The target is the anti-sigma F factor of Thermoanaerobacter pseudethanolicus: MEYTNMMELNFLSKSQNESFARTVVAAFAAQLDPTIEEIADIKTAVSEAVTNCIIHGYENKIGIITIKAFISGNKITIEVIDEGKGIEDIEKAMQPLFTTRLEEERAGMGFTVMQTFMDELEVESTPGKGTLVRMTKYIGSDK

The starting design is a 63-residue minibinder: RRRRLRVEEDDNRFTFELEQDDGAISVRVRIFASDDDGDDPSSRRRALRIFRLIVAAAREFFR

Backbone model:
Amino acid sequence: MEYTNMMELNFLSKSQNESFARTVVAAFAAQLDPTIEEIADIKTAVSEAVTNCIIHGYENKIGIITIKAFISGNKITIEVIDEGKGIEDIEKAMQPLFTTRLEEERAGMGFTVMQTFMDELEVESTPGKGTLVRMTKYIGSDK
Amino acid sequence: RRRRLRVEEDDNRFTFELEQDDGAISVRVRIFASDDDGDDPSSRRRALRIFRLIVAAAREFFR
């Protein structure tokens, strides 16, 4: 991955660390002089991705979450990585909300939220090995 | 409860770690600046400034 600079953040999957993680990513993104709306979009998407690690990846057990961020030009790429249980059916997990099942509505993975606020979304997951969510945003452009 | 925050500033690598009272590292941040001694020294300076803001935020967050 080409970059002007990058960061790597590792933290235990606790709510206080998640709150700090959003602050770290926002501070790092500030190098691109984003608007307040662009910063809020990034923070929301990161929160959804980290919540997936906590709820779905680690099932509320303590695990390590890694966030990598790369800046190149006006582009920031953010990878959120867990080593939890992974996703058995990525296509189903990434579908827009279609179900009437209450459990699925409450446990939704927030990929639609991430796609709404970020310009690109990629998911790599292996059951039993963990999940990588890659999000990309172009600061100051129409995409 | 006492938590140790370790900070290291090297050429183009800036690291901090937050150690829990049981010795485990609960948070680690590393920032890598490219070309910090090349054609754009402001890139390293900007990365260092952001790193120090993050450290200051960490001291407040984990006070």
């Amino acid at each position: 991955m080409e970059y002007t600079n990058m960061m790597e953040l590792n933290f235990l999957s606790k709510s206080q660390n998640e709150s700090f993680a959003r602050t770290v990513v926002a501070a790092f993104a500030a190098q691109l002089d984003p608007t307040i709306e662009e910063i809020a979009d990034i923070k929301t998407a990161v929160s959804e991705a980290v919540t997936n690690c906590i709820i779905h990846g680690y099932e509320n057990k303590i695990g390590i979450i890694t966030i990598k961020a790369f800046i190149s030009g006006n582009k920031i790429t953010i990878e959120v990585i867990d080593e939890g249980k992974g996703i058995e059916d990525i296509e189903k997990a990434m579908q827009p909300l279609f179900t009437t099942r209450l459990e699925e509505e409450r446990a939704g993975m927030g990929f639609t939220v991430m796609q709404t606020f970020m310009d690109e979304l990629e998911v790599e997951s292996t059951p039993g090995k963990g999940t990588l969510v890659r999000m990309t945003k172009y600061i100051g452009s129409d995409k | 409860r006492r938590r140790r925050l370790r900070v290291e500033e090297d050429d183009n690598r800036f690291t901090f770690e937050l150690e829990q009272d049981d010795g485990a590292i609960s948070v680690r941040v590393r920032i890598f600046a490219s070309d910090d001694d090349g054609d754009d020294p402001s890139s390293r300076r900007r990365a260092l400034r952001i790193f120090r803001l993050i450290v200051a935020a960490a001291r407040e967050f984990f006070r």

The site has two parts. A target strand, running from Thr4 to Leu12, pairs with the binder's third strand through backbone hydrogen bonds. Beside it, a target helix presents Phe20, Val24, Ala27, Phe28 and Gln31, a largely hydrophobic surface covered by side chains from the binder's strand and helix. Every structure and outcome described here is computed rather than measured.

## Trial 1: V29I and F62Y

This variant's predicted affinity for the target increases slightly. The binder's Ile29, one carbon larger than valine, keeps the contact with target Val24 and also reaches Leu9 and Phe20. Binder Tyr62 still rests against target Gln16 and Phe20, and adds a hydrogen bond to Asn17. Either substitution could be helping, and both enter the running best.

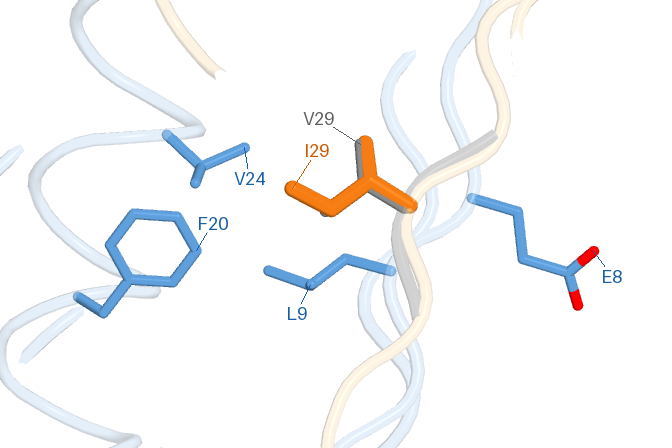
V29I beside target Glu8, Leu9, Phe20 and Val24, with the old side chain gray, the new one orange and target residues blue. Throughout, dashed lines are the polar contacts of just the one model drawn; the text counts only contacts that most of the models share.

## Trial 2: F32P and Y62F

F32P with Y62F is worth a look, because it severely impairs predicted binding. Binder Phe32 had a backbone hydrogen bond with target Met6, and the variant cannot be placed reliably at all. Proline lacks the amide hydrogen used in strand pairing, making it a likelier cause than the return to the original Phe62.

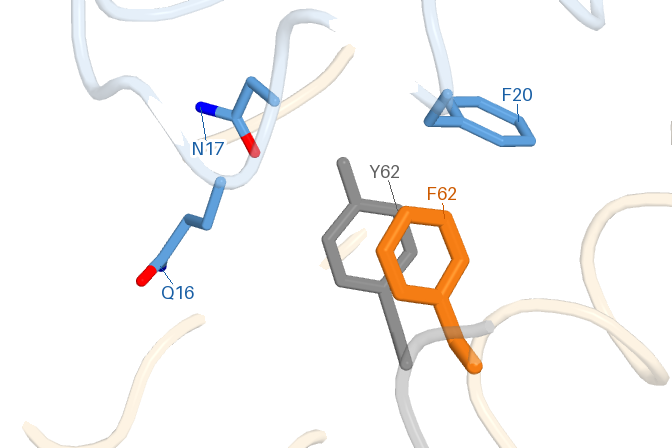
Y62F with target Gln16, Asn17 and Phe20.

## Trial 3: I31M and A58L

These substitutions compromise modelled affinity. Binder Met31 meets target Met7 and Phe28 more fully than isoleucine did, and Leu58 stays on target Phe20. However, binder Ser26 loses its backbone bond to target Leu12, and Ile29 leaves target Phe20. The larger side chains may be nudging their neighbors out of place.

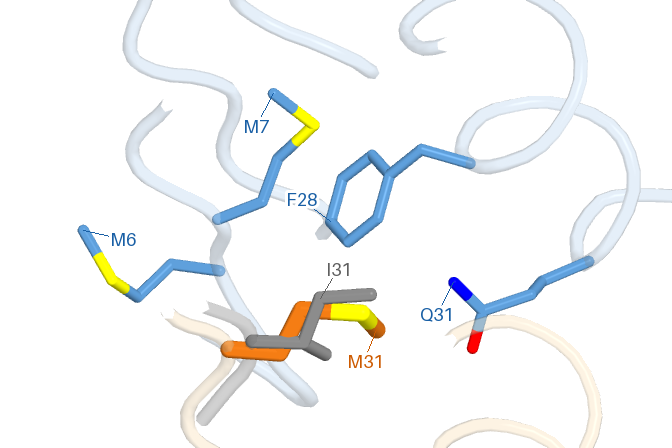
I31M among target Met6, Met7, Phe28 and Gln31.

## Trial 4: I50A, A58I and F61H

The computed verdict on this trio: probably a neutral change. Binder Ala50 still touches target Gln31, Ile58 and His61 both keep contact with target Phe20, and the histidine hydrogen-bonds to Asn17. The binder's Tyr62 and Ser26 each lose a hydrogen bond, so gains and losses may cancel. The running best is unchanged.

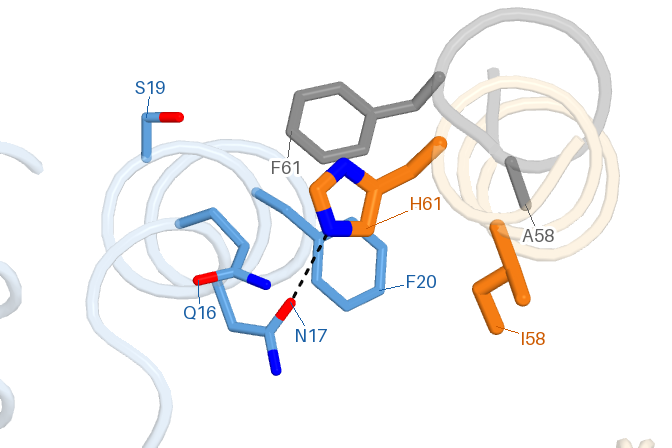
F61H and A58I near target Gln16, Asn17, Ser19 and Phe20.

## Trial 5: F32P and A33P

Once F32P and A33P are made, the binder is predicted to grip more loosely than the running best does. The pose shifts: binder Pro32 sits against target Tyr3 and Thr4 instead of pairing with Met6, and Pro33 finds no lasting contact. Backbone bonds to target Asn10 and Leu12 also go, consistent with prolines disrupting the paired strand.

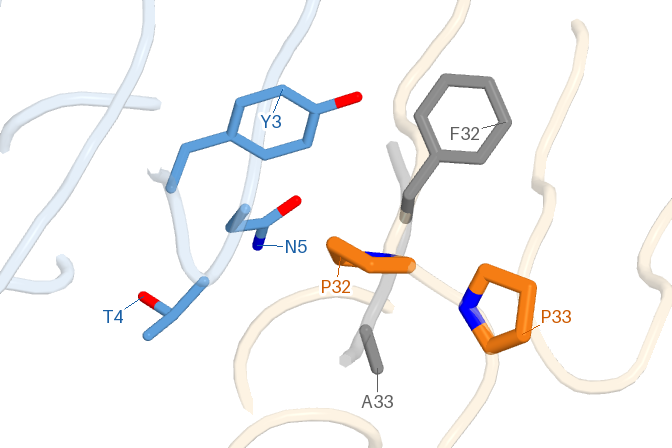
F32P and A33P by target Tyr3, Thr4 and Asn5, with the old binder laid onto the new pose.

## Trial 6: V27N and F32L

V27N with F32L is expected to lower affinity. Binder Leu32 preserves both the backbone bond and the packing with target Met6. Binder Asn27 only grazes target Phe20, where valine had nestled, and Ile29 loses target Leu9 and Phe20. A polar amide probably suits this oily patch poorly, though the leucine may contribute.

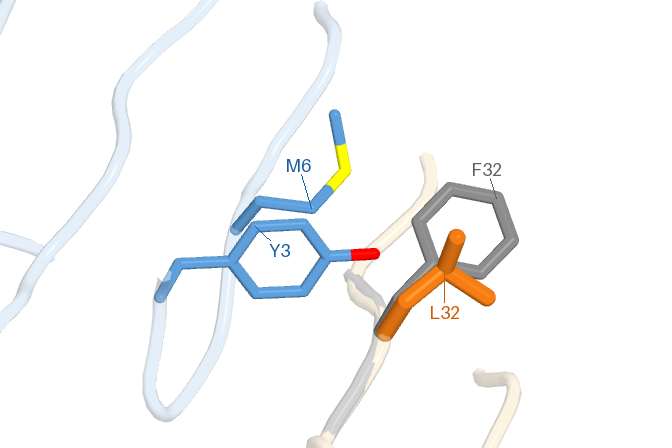
F32L beside target Tyr3 and Met6.

## Trial 7: I50A and A57I

The I50A and A57I variant's computed affinity increases greatly. Binder Ala57 hardly reached target Phe20, whereas isoleucine lies against both Phe20 and Thr23. Binder Ala50 keeps its contact with target Gln31, while Arg46 and Leu53 settle onto the target's Gln31 and Ala27, respectively.

Trimming one position while filling out another may seat the helix better. I50A also appeared in a neutral trial, which points toward A57I without isolating it. Both are carried forward.

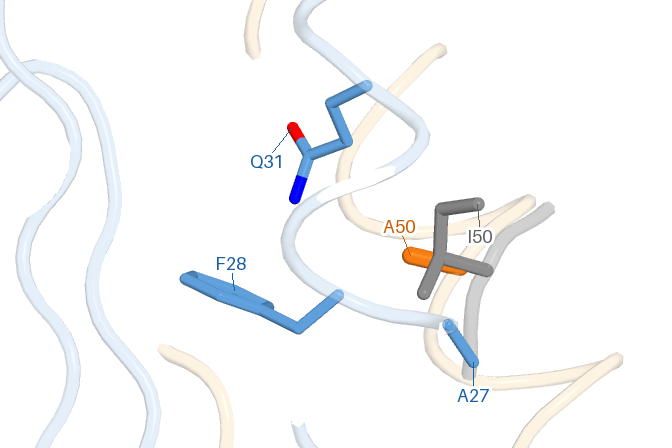
I50A with target Ala27, Phe28 and Gln31.

## Trial 8: I25L and I57W

This pair deserves a look, because it impairs modelled binding. Binder Leu25 merely brushes target Leu12 and Asn17. Trp57 adds target Val24 to the isoleucine's contacts, but binder Arg30 loses its salt bridge to target Glu8, and Ser26 comes off target Leu12. The bulky ring may fit only at the strand's expense.

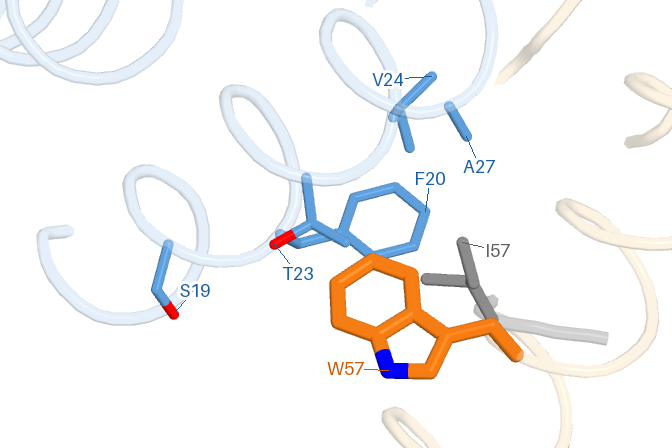
I57W among target Ser19, Phe20, Thr23, Val24 and Ala27.

## Trial 9: A47S and L53I

These substitutions leave predicted affinity about where it was. Binder Ser47 replaces alanine's packing against target Asn5 with a hydrogen bond, while Ile53 has less contact with target Ala27 than leucine had. It looks like an even trade, and neither is kept.

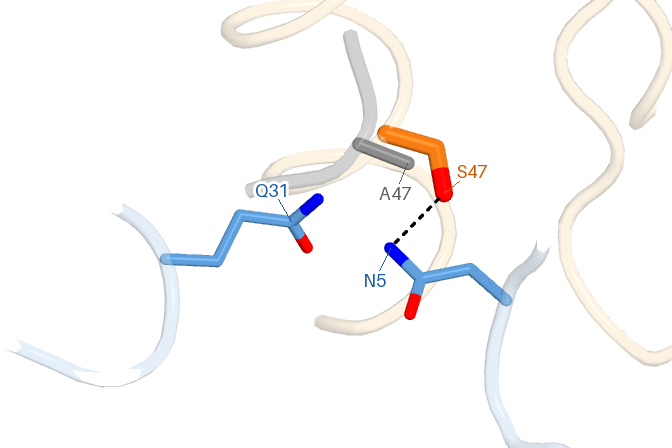
A47S near target Asn5 and Gln31.

## Trial 10: R28Q, I29R and F61R

The prediction for these three: probably a far worse binder. No dependable placement emerges. Binder Ile29 and Phe61 had covered target Leu9 and Phe20, and burying charged arginines against those hydrophobic groups is likely to be costly. The effect of replacing Arg28, which paired with target Asn10, cannot be separated out.

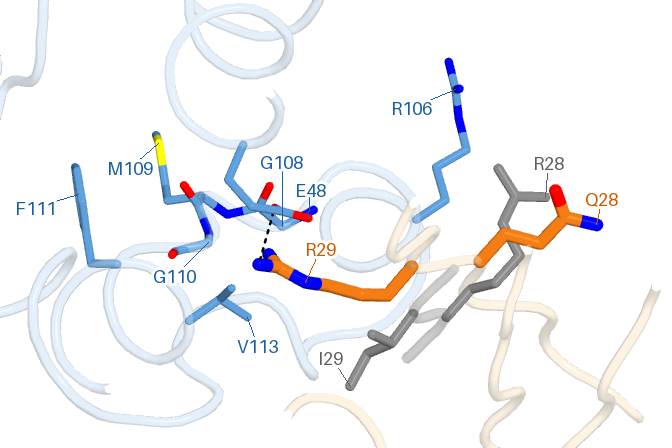
I29R and R28Q with target residues including Glu48, Arg106, Met109 and Phe111, the old binder laid onto the new pose.

## Trial 11: R30V and Y62V

With R30V and Y62V in place, the binder is expected to hold on far more loosely than the running best. Its strand slips by two residues, so Val30 pairs with target Met6 instead of Glu8, and the salt bridge disappears. Binder Val62 loses the tyrosine's contacts with target Asn17 and Phe20. Removing both sets of side-chain contacts may free the binder to slide.

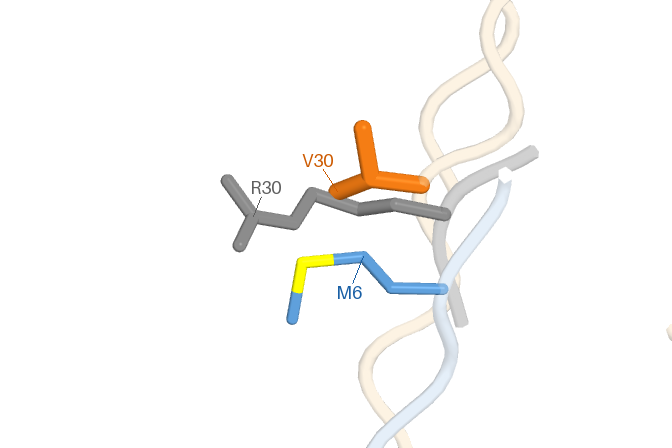
R30V beside target Met6, with the old binder laid onto the new pose.

## Trial 12: R30V and F32P

R30V with F32P is expected to lower affinity sharply. Binder Val30 again pairs with target Met6, formerly Phe32's partner, while Pro32 moves to target Thr4. The proline plausibly makes the original strand alignment hard to hold.

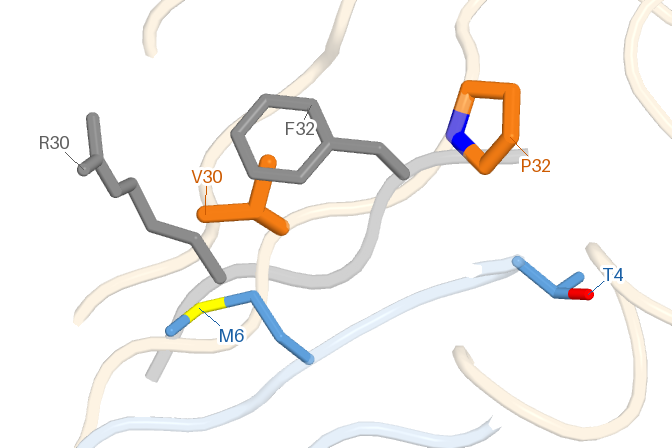
R30V and F32P by target Thr4 and Met6, with the old binder laid onto the new pose.

## Trial 13: R28N and F61V

This variant's modelled affinity decreases. Binder Asn28 keeps the backbone bond with target Asn10 but lacks arginine's packing there, and nearby Arg30 loses its salt bridge to target Glu8. Binder Val61 still touches target Phe20. Both replacements are shorter and may simply cover less of the target.

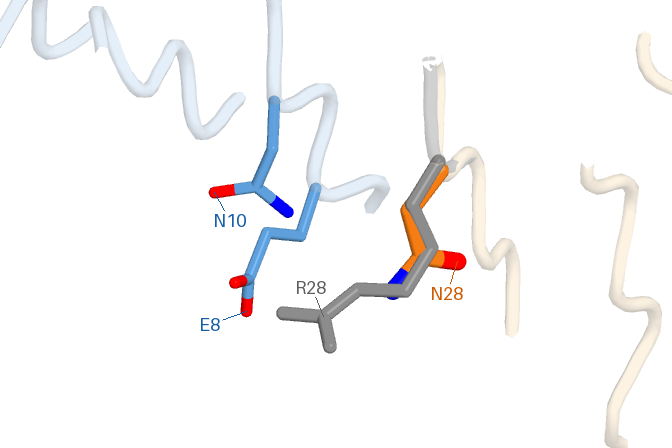
R28N with target Glu8 and Asn10.

## Trial 14: A24T, I31V and Y62F

This trio is worth a look, because it improves predicted binding. The contacts do not explain why. Binder Thr24 keeps alanine's backbone hydrogen bond to target Lys14, Val31 has less contact with target Met7 and Phe28, and Phe62 stays on target Phe20 without the bond to Asn17. All three join the running best.

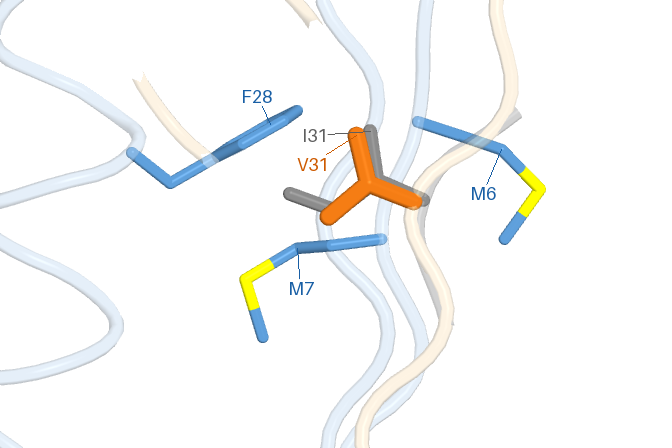
I31V among target Met6, Met7 and Phe28.

## Trial 15: A47T, L53R and F62W

These substitutions badly compromise computed affinity. Local contacts survive: binder Thr47 adds a hydrogen bond to target Asn5, Arg53 stays on target Ala27, and Trp62 touches target Asn17 and Phe20. Elsewhere, contacts with target Lys14, Leu12 and Thr4 are lost. Added bulk, or a charge beside a hydrophobic surface, may unsettle the wider fit.

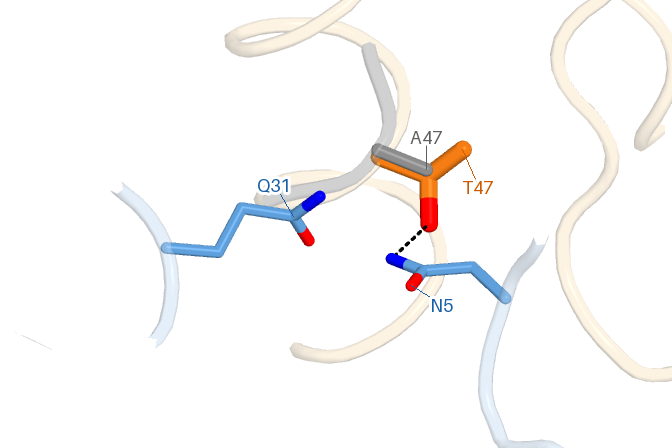
A47T near target Asn5 and Gln31.

## Trial 16: R30V and F61H

The computed verdict on this pair: probably neutral. Binder Val30 gives up the salt bridge but keeps its backbone bond with target Glu8, so valine here need not make the strand slip. Binder His61 stays against target Phe20 and adds a hydrogen bond to Asn17, which may compensate. Neither substitution is kept.

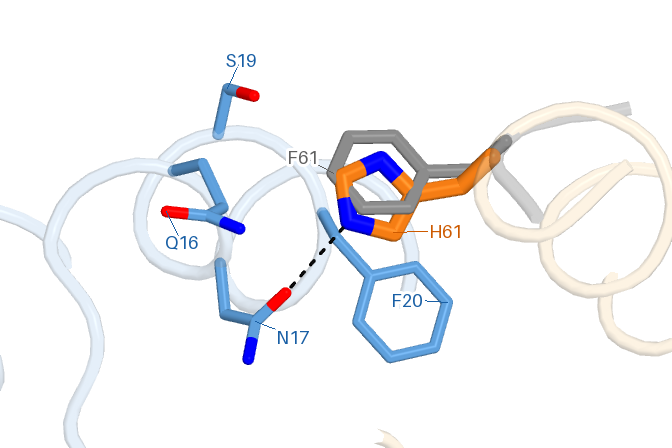
F61H with target Gln16, Asn17, Ser19 and Phe20.

## Trial 17: R30V and F32P

Once R30V and F32P are made in the updated running best, the binder is predicted to grip far more loosely. Binder Val30 shifts from target Glu8 to Met6, and Pro32 lands on target Thr4 and Asn5. Since the strand stayed aligned with R30V in trial 16, proline is the stronger suspect.

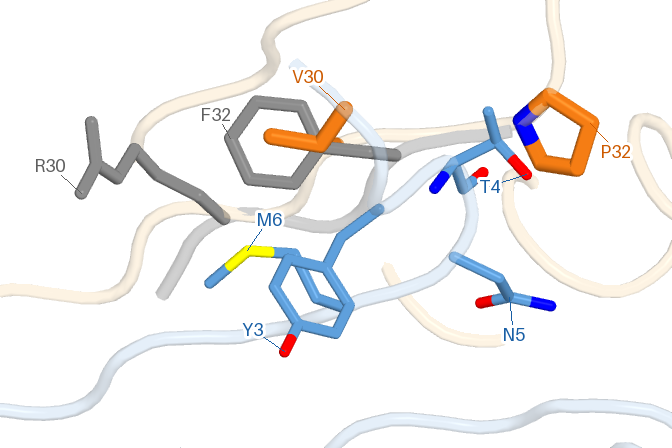
R30V and F32P by target Tyr3, Thr4, Asn5 and Met6, with the old binder laid onto the new pose.

## What the target wants

The best design overall comes from trial 14 and is predicted to bind far better than the start. It carries A24T, V29I, I31V, I50A and A57I: RRRRLRVEEDDNRFTFELEQDDGTISVRIRVFASDDDGDDPSSRRRALRAFRLIVAIAREFFR

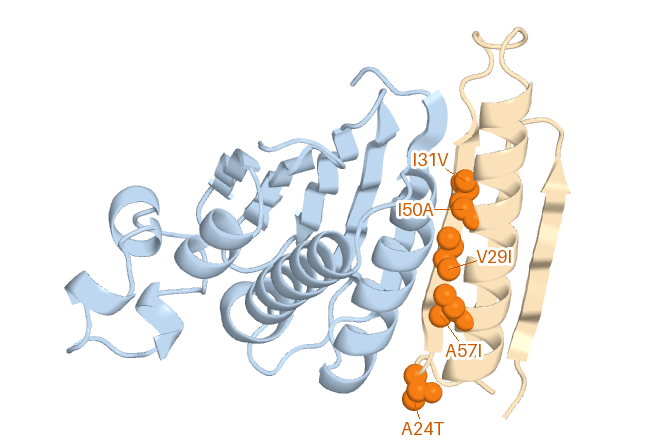
The final complex, with the target pale blue, the binder pale orange and side chains that differ from the start as orange spheres.

The predictions favor an intact binder strand, with positions 28, 30, 32 and 34 bonding to the backbone of target Asn10, Glu8, Met6 and Thr4. Hydrophobic Val27 and Ile29 on that strand cover target Phe20 and Leu9. Binder Arg28 and Arg30 complement target Glu8, though the salt bridge from position 30 appears dispensable in at least one setting.

On the binder's helix, the predictions favor surrounding target Phe20 with isoleucine at 57, a small alanine at 58 and aromatic rings at 61 and 62. Further along, alanine at 50 suffices against target Gln31, while binder Leu53 and Ile54 cover target Ala27, Val24 and Phe28.

The clearest thing to avoid is proline at binder position 32, since every variant containing it fares worse. Polar or charged residues at 27, 29 and 53, tryptophan at 57 or 62, and valine at 61 or 62 also appear only in designs with weaker predicted binding. Because substitutions always came in groups, these preferences remain inferences.